# Fitting a helical minibinder to a beta flower protein

Oily side chains, charges and polar backbone groups lie close together on this site of strands and loops. A binder has to cover the oily parts without leaving the polar ones short of partners. The target is the 4-fold beta flower protein from Ancylobacter, possibly just one domain of it, and the binder has 76 residues. All structures and binding effects here come from computation, not experiment.

Target: MDFYDKFGTAAVYAKISYLITWEGKPVALISRNALFSMRGTHIGFISSGWIRDRHGDAIACAPTRRGVGPMTPIRAVPPAKAIAATPPTPEFLPDAPEMPKPRSSWSAISIADFFEDRPARGGRLNSILPWPAGGPRPA

Starting binder: GRSPRERLVETIADMIYLALDIPDFTPDFVRDLQELAEERGLTEEQVRAFRELLERARREGLSEEERRRAIERILQ

Predicted starting complex, target first:
């Protein structure tokens, strides 16, 4: 299933339990309606063909989307997908918060920034949660 | 941590959850299930059972717990 950004450009697609870029890079894990970064941090939701941030604003949508959301542009024809790497399955993901009320606005967060879960610079304590070191990430 | 079997149950459960949320996802589910089967050594009977589970879950409105129990049973 292919998801398009607010400009109608193909951005990520769902494969098994991942979201993957057209360059073949895994960028999120899917657990029920929740999205986690490859580092295991909760970043948003996937529901009714929408990808949403933690506030319920839209990040991307599938053509078959349903429910509340912003107006969507005409979709550009996507390029060919690159071969995707298969990331290691994480040992543990935390429970996600309850999904907030869906909003009819696009997120202020760019889709690139939404999937980019960088650790705090110099911060070794960004893993305060009871996670194994190294969490889920590409091999 | 989770065993490899528990992780497989969760993966299939998440694939089914997404396919139930978006009905047009069924072709993607079938393709992804075949790829997963080749990687993890699922039998053709198990693959058929998972496809039937999706259809049953859609028809009968199976709970998340009921779907997980069915997945575990198919993988026995």
């Amino acid at each position: 299933m292919d998801f398009y950004d607010k400009f109608g450009t193909a951005a990520v697609y769902a494969k098994i339990s991942y979201l993957i870029t057209w360059e073949g890079k895994p960028v999120a894990l899917i657990s029920r309606n929740a999205l986690f970064s490859m580092r295991g941090t909760h970043i948003g939701f996937i529901s009714s063909g929408w990808i949403r941030d933690r506030h319920g604003d839209a990040i991307a949508c599938a053509p078959t989307r349903r429910g509340v959301g912003p107006m969507t542009p005409i979709r550009a024809v996507p390029p060919a997908k690159a071969i995707a790497a298969t990331p290691p399955t994480p040992e543990f993901l935390p429970d996600a918060p309850e999904m907030p009320k869906p909003r009819s606005s696009w997120s202020a967060i760019s889709i690139a920034d939404f999937f980019e879960d960088r650790p705090a610079r110099g911060g070794r304590l960004n893993s305060i949660l009871p996670w194994p070191a190294g969490g889920p990430r590409p091999a | 941590g989770r065993s490899p079997r528990e992780r497989l149950v969760e993966t299939i459960a998440d694939m089914i959850y997404l396919a139930l949320d978006i009905p047009d996802f069924t072709p993607d589910f079938v393709r992804d299930l075949q790829e997963l089967a080749e990687e993890r050594g699922l039998t053709e009977e198990q693959v058929r059972a998972f496809r039937e589970l999706l259809e049953r879950a859609r028809r009968e409105g199976l709970s998340e717990e009921e779907r997980r129990r069915a997945i575990e049973r198919i993988l026995q």

Each candidate makes substitutions in the incumbent, the best binder so far, and is compared with it.

## Helix 1 and the target's loops

Candidate 1. Binder Tyr17, in helix 1, lies against target Arg32 and Asn33. What does p.Tyr17Pro do?

Result: Predicted affinity decreases sharply. Proline makes no lasting contact, and binder Arg7 leaves target Thr89. Removing the broad ring probably costs contact surface, and proline, lacking a backbone NH, may also distort the helix.

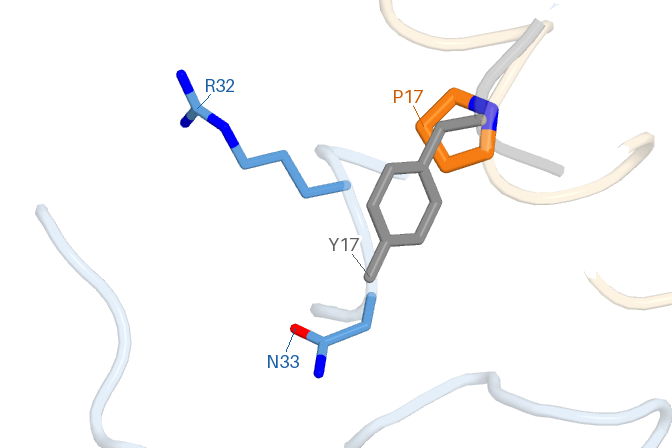
The p.Tyr17Pro site with target Arg32 and Asn33, with the old side chain gray, the new one orange and target residues blue. Here and below, any dashes link polar atoms that lie close in one sampled model; the text counts only contacts that most of the models share.

Candidate 2. Binder Arg2, in a loop, grazes target Glu91. Binder Asp21, in helix 1, touches target Ser47 and hydrogen-bonds to the Ser48 backbone and, through its own backbone, to Arg66. How do p.Arg2Trp and p.Asp21Phe fare?

Result: The pair is predicted to be deleterious. Trp2 finds no stable partner, Phe21 meets target Arg32 and Asn33, and the binder shifts. Despite gains elsewhere, binder Asp14 loses target Ser31 and Arg32. Phenylalanine's inability to replace aspartate's hydrogen bond may contribute.

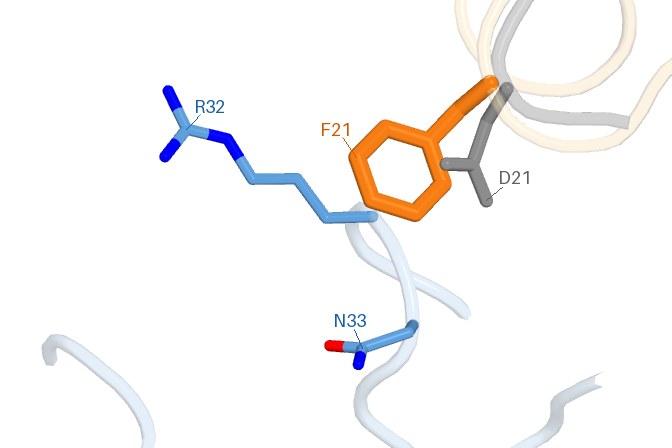
The p.Asp21Phe site with target Arg32 and Asn33, the old binder overlaid on the new pose.

Candidate 3. Binder Arg7, in helix 1, rests on target Thr89 and Glu91, while binder Arg40, in helix 2, brushes Thr89. What follows from p.Arg7Lys with p.Arg40Lys?

Result: Predicted affinity is essentially unchanged, and the incumbent stays. Lys7 keeps both contacts and forms a salt bridge with target Glu91, while Lys40 has no regular partner. An exposed ion pair may gain little over contact with water.

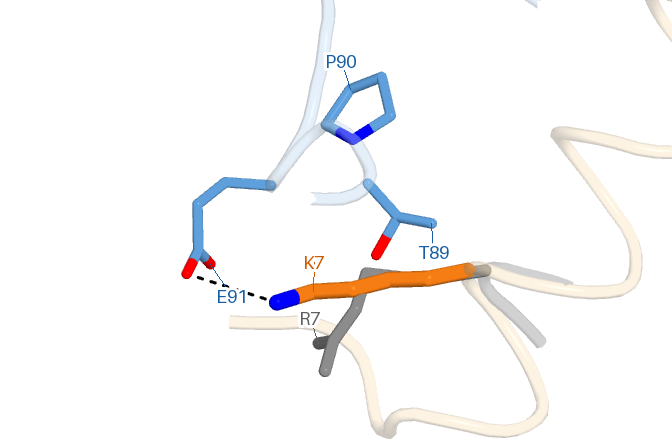
The p.Arg7Lys site beside target Thr89, Pro90 and Glu91.

## Contacts along helices 1 and 2

Candidate 4. Binder Asp14, in helix 1, touches target Ser31 and hydrogen-bonds to the Arg32 backbone. Binder Asp32, in helix 2, touches target Lys15 and Ile16 and hydrogen-bonds to the Ile16 backbone. What happens with p.Asp14Trp and p.Asp32Thr?

Result: Together they are predicted to be strongly deleterious, and the binder cannot be placed reliably. Both remove a carboxylate paired with target backbone, a plausible cause, though their shares cannot be separated.

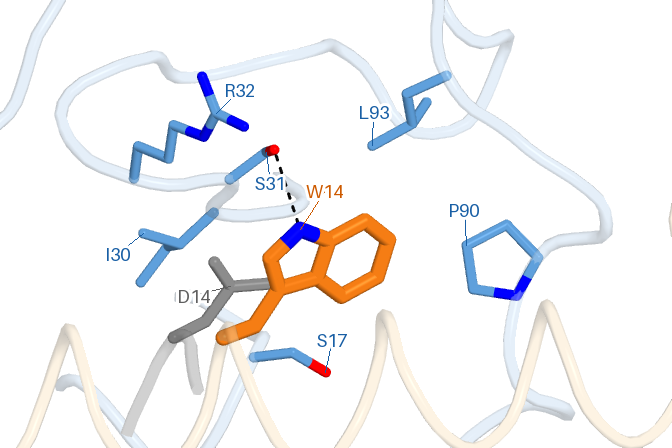
The p.Asp14Trp site near target Ile30, Ser31, Arg32 and Pro90.

Candidate 5. Binder Asp32 meets target Lys15 and the Ile16 backbone. What is the effect of p.Asp32Gln alone?

Result: A large decrease in affinity is predicted, with no dependable binding arrangement. Glutamine can form hydrogen bonds but is longer and uncharged, which suggests that aspartate's short reach or its charge matters here.

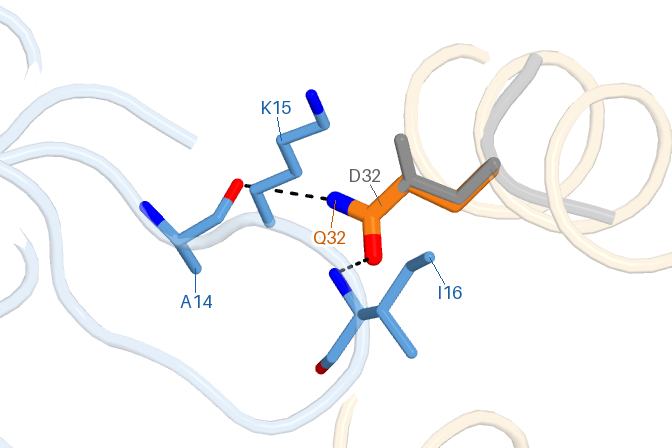
The p.Asp32Gln site with target Ala14, Lys15 and Ile16.

Candidate 6. Binder Leu18, in helix 1, contacts target Ile46, and binder Asp24, in helix 2, contacts target Thr64. How do p.Leu18Asn and p.Asp24Lys compare?

Result: Predicted affinity falls steeply, and the binder's position becomes uncertain. Asparagine would set a polar amide against a hydrophobic surface, and lysine would bring positive charge toward target Arg66. Either could be responsible.

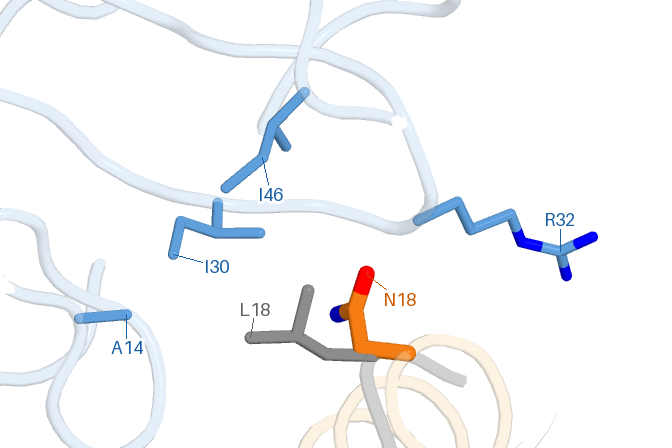
The p.Leu18Asn site among target Ala14, Ile30, Arg32 and Ile46.

Candidate 7. Binder Ala13, in helix 1, has no persistent contact with the target. What does p.Ala13Gln change?

Result: The substitution is predicted to be beneficial, and this candidate becomes the incumbent. Gln13 reaches target Arg32, which now forms salt bridges with binder Glu10 and Asp14. Binder Leu18 adds contact with target Ile30, although binder Asp21 loses its hydrogen bond to target Arg66. The longer side chain may hold Arg32 where the acids can reach it.

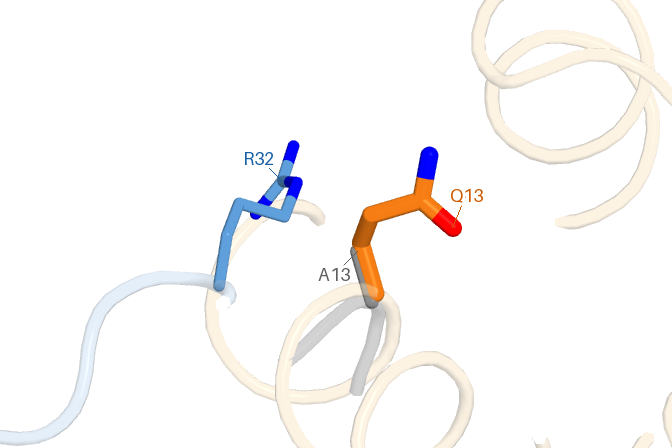
The p.Ala13Gln site beside target Arg32.

Candidate 8. In helix 2, binder Phe25 covers target Met1 and Ala14, and binder Asp32 meets target Lys15 and Ile16. What comes of p.Phe25Leu with p.Asp32Tyr?

Result: The combination is predicted to be severely deleterious, and no trustworthy complex emerges. Leucine offers less surface than phenylalanine, but the loss of Asp32 could explain the outcome by itself.

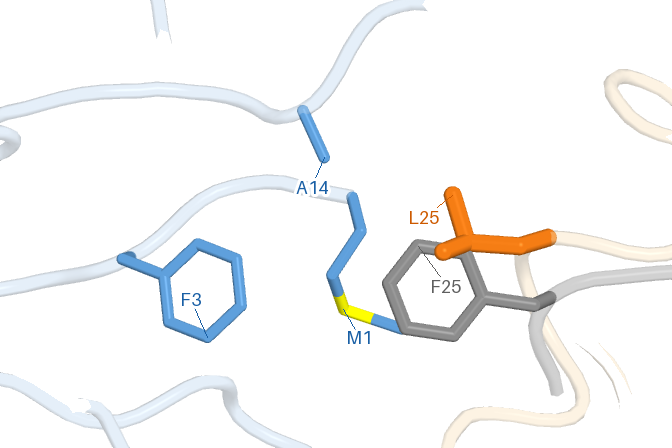
The p.Phe25Leu site with target Met1, Phe3 and Ala14.

Candidate 9. Binder Tyr17 lies along target Arg32 and Asn33. Binder Ile22, in the loop after helix 1, touches target Ser48 and Gly49. What do p.Tyr17Arg and p.Ile22Asn produce?

Result: Predicted affinity decreases greatly. Arg17 holds no lasting contact, and Asn22 hydrogen-bonds to the target Arg32 backbone in a changed pose. Binder Gln13 loses Arg32, and the salt bridges from binder Glu10 and Asp14 break. The new bond apparently cannot repay those losses.

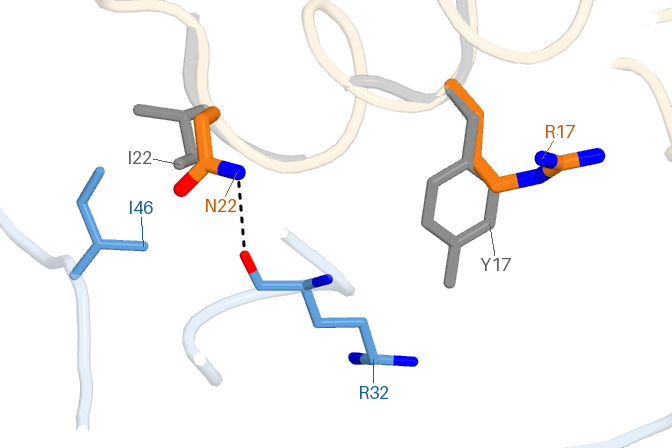
The p.Ile22Asn and p.Tyr17Arg sites with target Arg32 and Ile46, the old binder overlaid on the new pose.

Candidate 10. Binder Asp32 touches target Lys15 and bonds to the Ile16 backbone. How does p.Asp32Tyr behave by itself?

Result: It is predicted to be strongly deleterious. Tyr32 touches target Ile16 but makes no backbone hydrogen bond. Binder Asp21 regains its bond to target Arg66, but binder Leu18, Asp28 and Glu35 lose contacts with target Ile46, Met1 and Lys15, respectively. With threonine and glutamine also faring badly, the compact carboxylate appears to anchor helix 2.

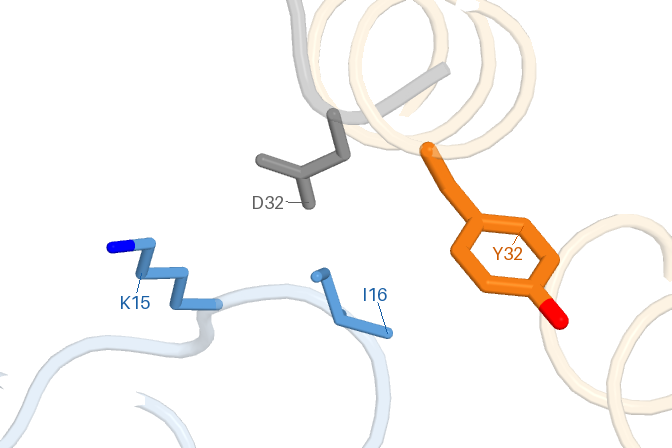
The p.Asp32Tyr site with target Lys15 and Ile16.

Candidate 11. Binder Tyr17 flanks target Arg32 and Asn33. What does p.Tyr17Arg do alone?

Result: Predicted affinity decreases, though less than when Asn22 accompanies it. Arg17 puts its positive charge against target Arg32, which loses its Gln13 contact and its bridges to binder Glu10 and Asp14. Binder Asp21 gains interactions with target Arg66, apparently too little to compensate. Repulsion probably compounds the loss of the ring, which proline also lacks.

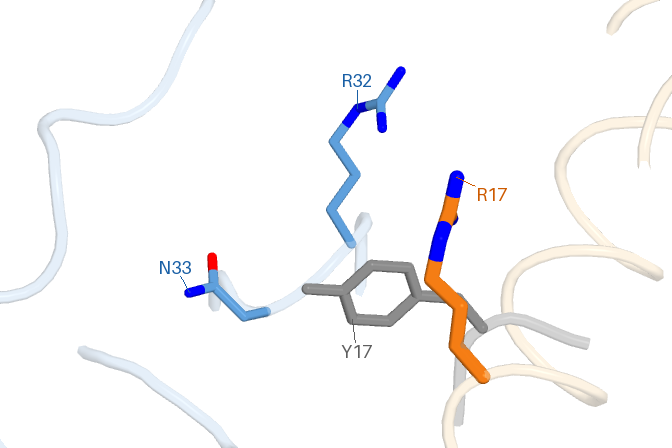
The p.Tyr17Arg site with target Arg32 and Asn33.

## The rim near target Thr89

Candidate 12. Binder Arg7 contacts target Thr89, and binder Glu39, in helix 2, skims target Thr86. What is expected of p.Arg7Ala with p.Glu39Arg?

Result: The pair is predicted to be neutral and is not kept. Ala7 only grazes target Thr89, while Arg39 touches target Thr86 and approaches the similarly charged Lys15. Unless the effects cancel, position 7 contributes little, consistent with the lysine result.

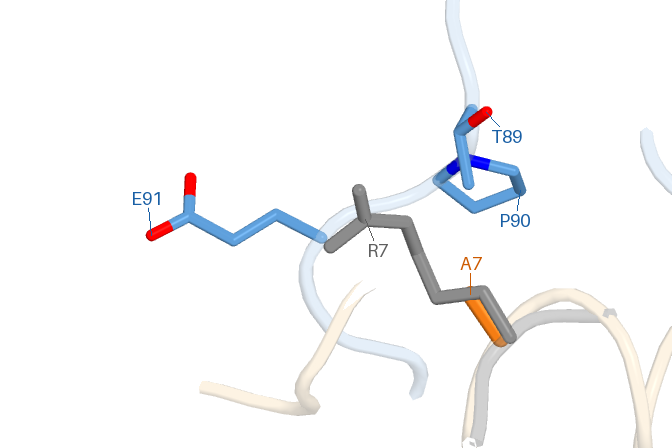
The p.Arg7Ala site beside target Thr89, Pro90 and Glu91.

Candidate 13. Binder Thr11, in helix 1, lightly touches target Ile16, Ser17 and Thr89. Does p.Thr11Val matter?

Result: A decrease in affinity is predicted. Val11 still brushes target Ile16 and Ser17 but no longer Thr89. Valine swaps a hydroxyl for a methyl group, but these faint contacts do not explain the outcome.

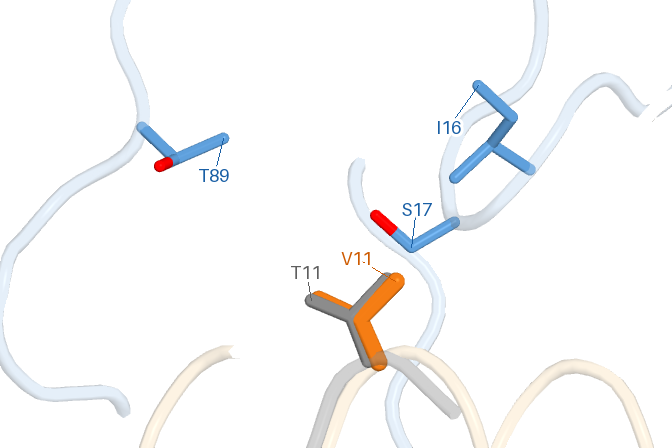
The p.Thr11Val site with target Ile16, Ser17 and Thr89.

## The loop between helices 1 and 2

Candidate 14. Binder Ile22 sits against target Ser48 and Gly49, and binder Glu35, in helix 2, forms a salt bridge with target Lys15. What happens with p.Ile22Leu and p.Glu35Ala?

Result: Predicted affinity increases, and the new incumbent carries both substitutions along with Gln13. Leu22 contacts target Ser48 and Arg66, and binder Asp24 gains a salt bridge to Arg66. Ala35 gives up the Lys15 bridge. Leucine's branching may suit Arg66 better, while alanine may stabilize the helix, but neither substitution is tested alone.

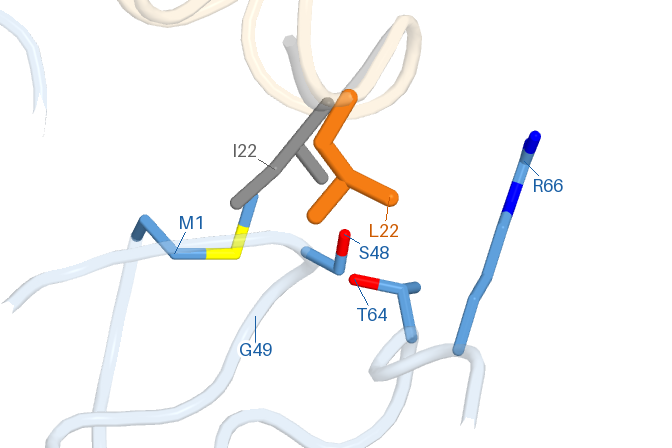
The p.Ile22Leu site with target Ser48, Gly49 and Arg66.

Candidate 15. Binder Leu22 leans on target Ser48 and Arg66, while binder Ala35 has no regular partner. How do p.Leu22Asn and p.Ala35Glu fare?

Result: They are predicted to be deleterious. Glu35 restores the bridge to target Lys15, and binder Arg7 meets target Thr89, but Asn22 only skims target Met1, Ser48, Gly49, Thr64 and Arg66. The recovered bridge seemingly cannot offset looser packing at the loop.

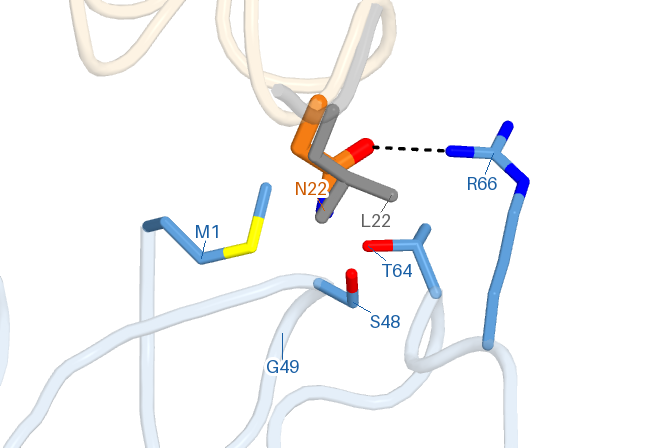
The p.Leu22Asn site with target Met1, Ser48 and Arg66.

Candidate 16. Binder Leu22 contacts target Ser48 and Arg66, and binder Glu39 now has no consistent contact. What about p.Leu22Asn with p.Glu39Met?

Result: Predicted affinity decreases by a wide margin. Asn22 rests on target Met1 instead, and Met39 just reaches target Ile16. Losing leucine's hydrophobic contact is a likely cause, though methionine may contribute.

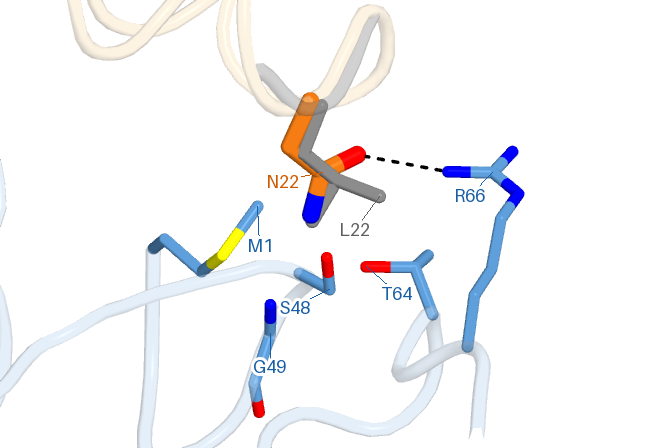
The p.Leu22Asn site among target Met1, Ser48, Thr64 and Arg66.

Candidate 17. Binder Arg5, in helix 1, makes no lasting target contact, whereas binder Leu22 meets target Ser48 and Arg66. What follows from p.Arg5Gln and p.Leu22Asn?

Result: The pair is predicted to be highly deleterious. Gln5 also lacks a partner, and Asn22 only brushes its target neighbors. Every candidate carrying Asn22 loses ground, which implicates it, although it never appears alone.

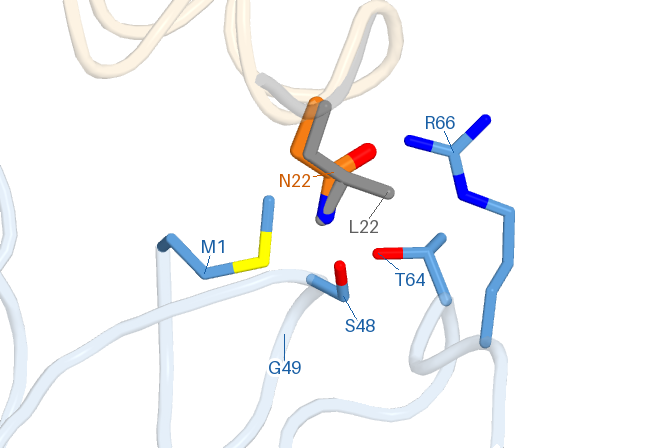
The p.Leu22Asn site near target Ser48, Gly49, Thr64 and Arg66.

## The interface as a whole

Candidate 14 is the best overall, carrying p.Ala13Gln, p.Ile22Leu and p.Glu35Ala. It is predicted to bind far better than the starting design, and its interface is modelled with confidence.

Final binder: GRSPRERLVETIQDMIYLALDLPDFTPDFVRDLQALAEERGLTEEQVRAFRELLERARREGLSEEERRRAIERILQ

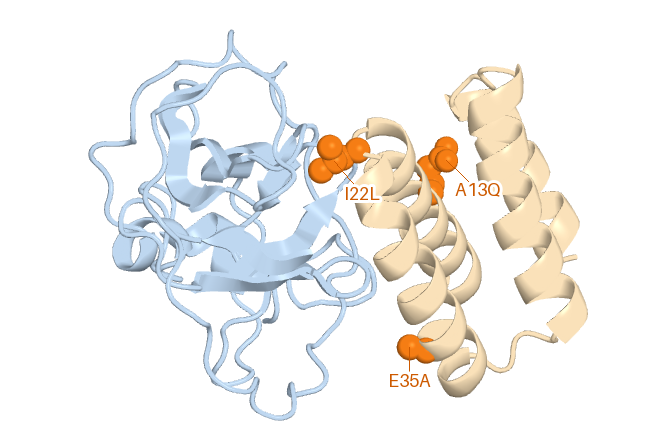
The final complex, with the target pale blue, the binder pale orange and the substituted side chains as orange spheres.

The predictions favor surrounding target Arg32 with binder Gln13, the ring of Tyr17, and the acids Glu10, Asp14 and Glu64. They also favor short carboxylates facing target backbone, most clearly binder Asp32 at target Ile16. Binder Asp14 and Asp21 play similar roles, though they are changed only in pairs.

Hydrophobic contact comes from binder Leu18 on target Ile30 and Ile46, binder Phe25 on target Met1 and Ala14, and binder Leu22 beside target Arg66, which pairs with binder Asp24. This evidence also comes from paired substitutions. Binder position 7 appears tolerant, and the best design manages without the Glu35 salt bridge.

The predictions argue against proline or arginine at binder position 17, asparagine at 22, valine at 11, and every tested replacement for Asp32.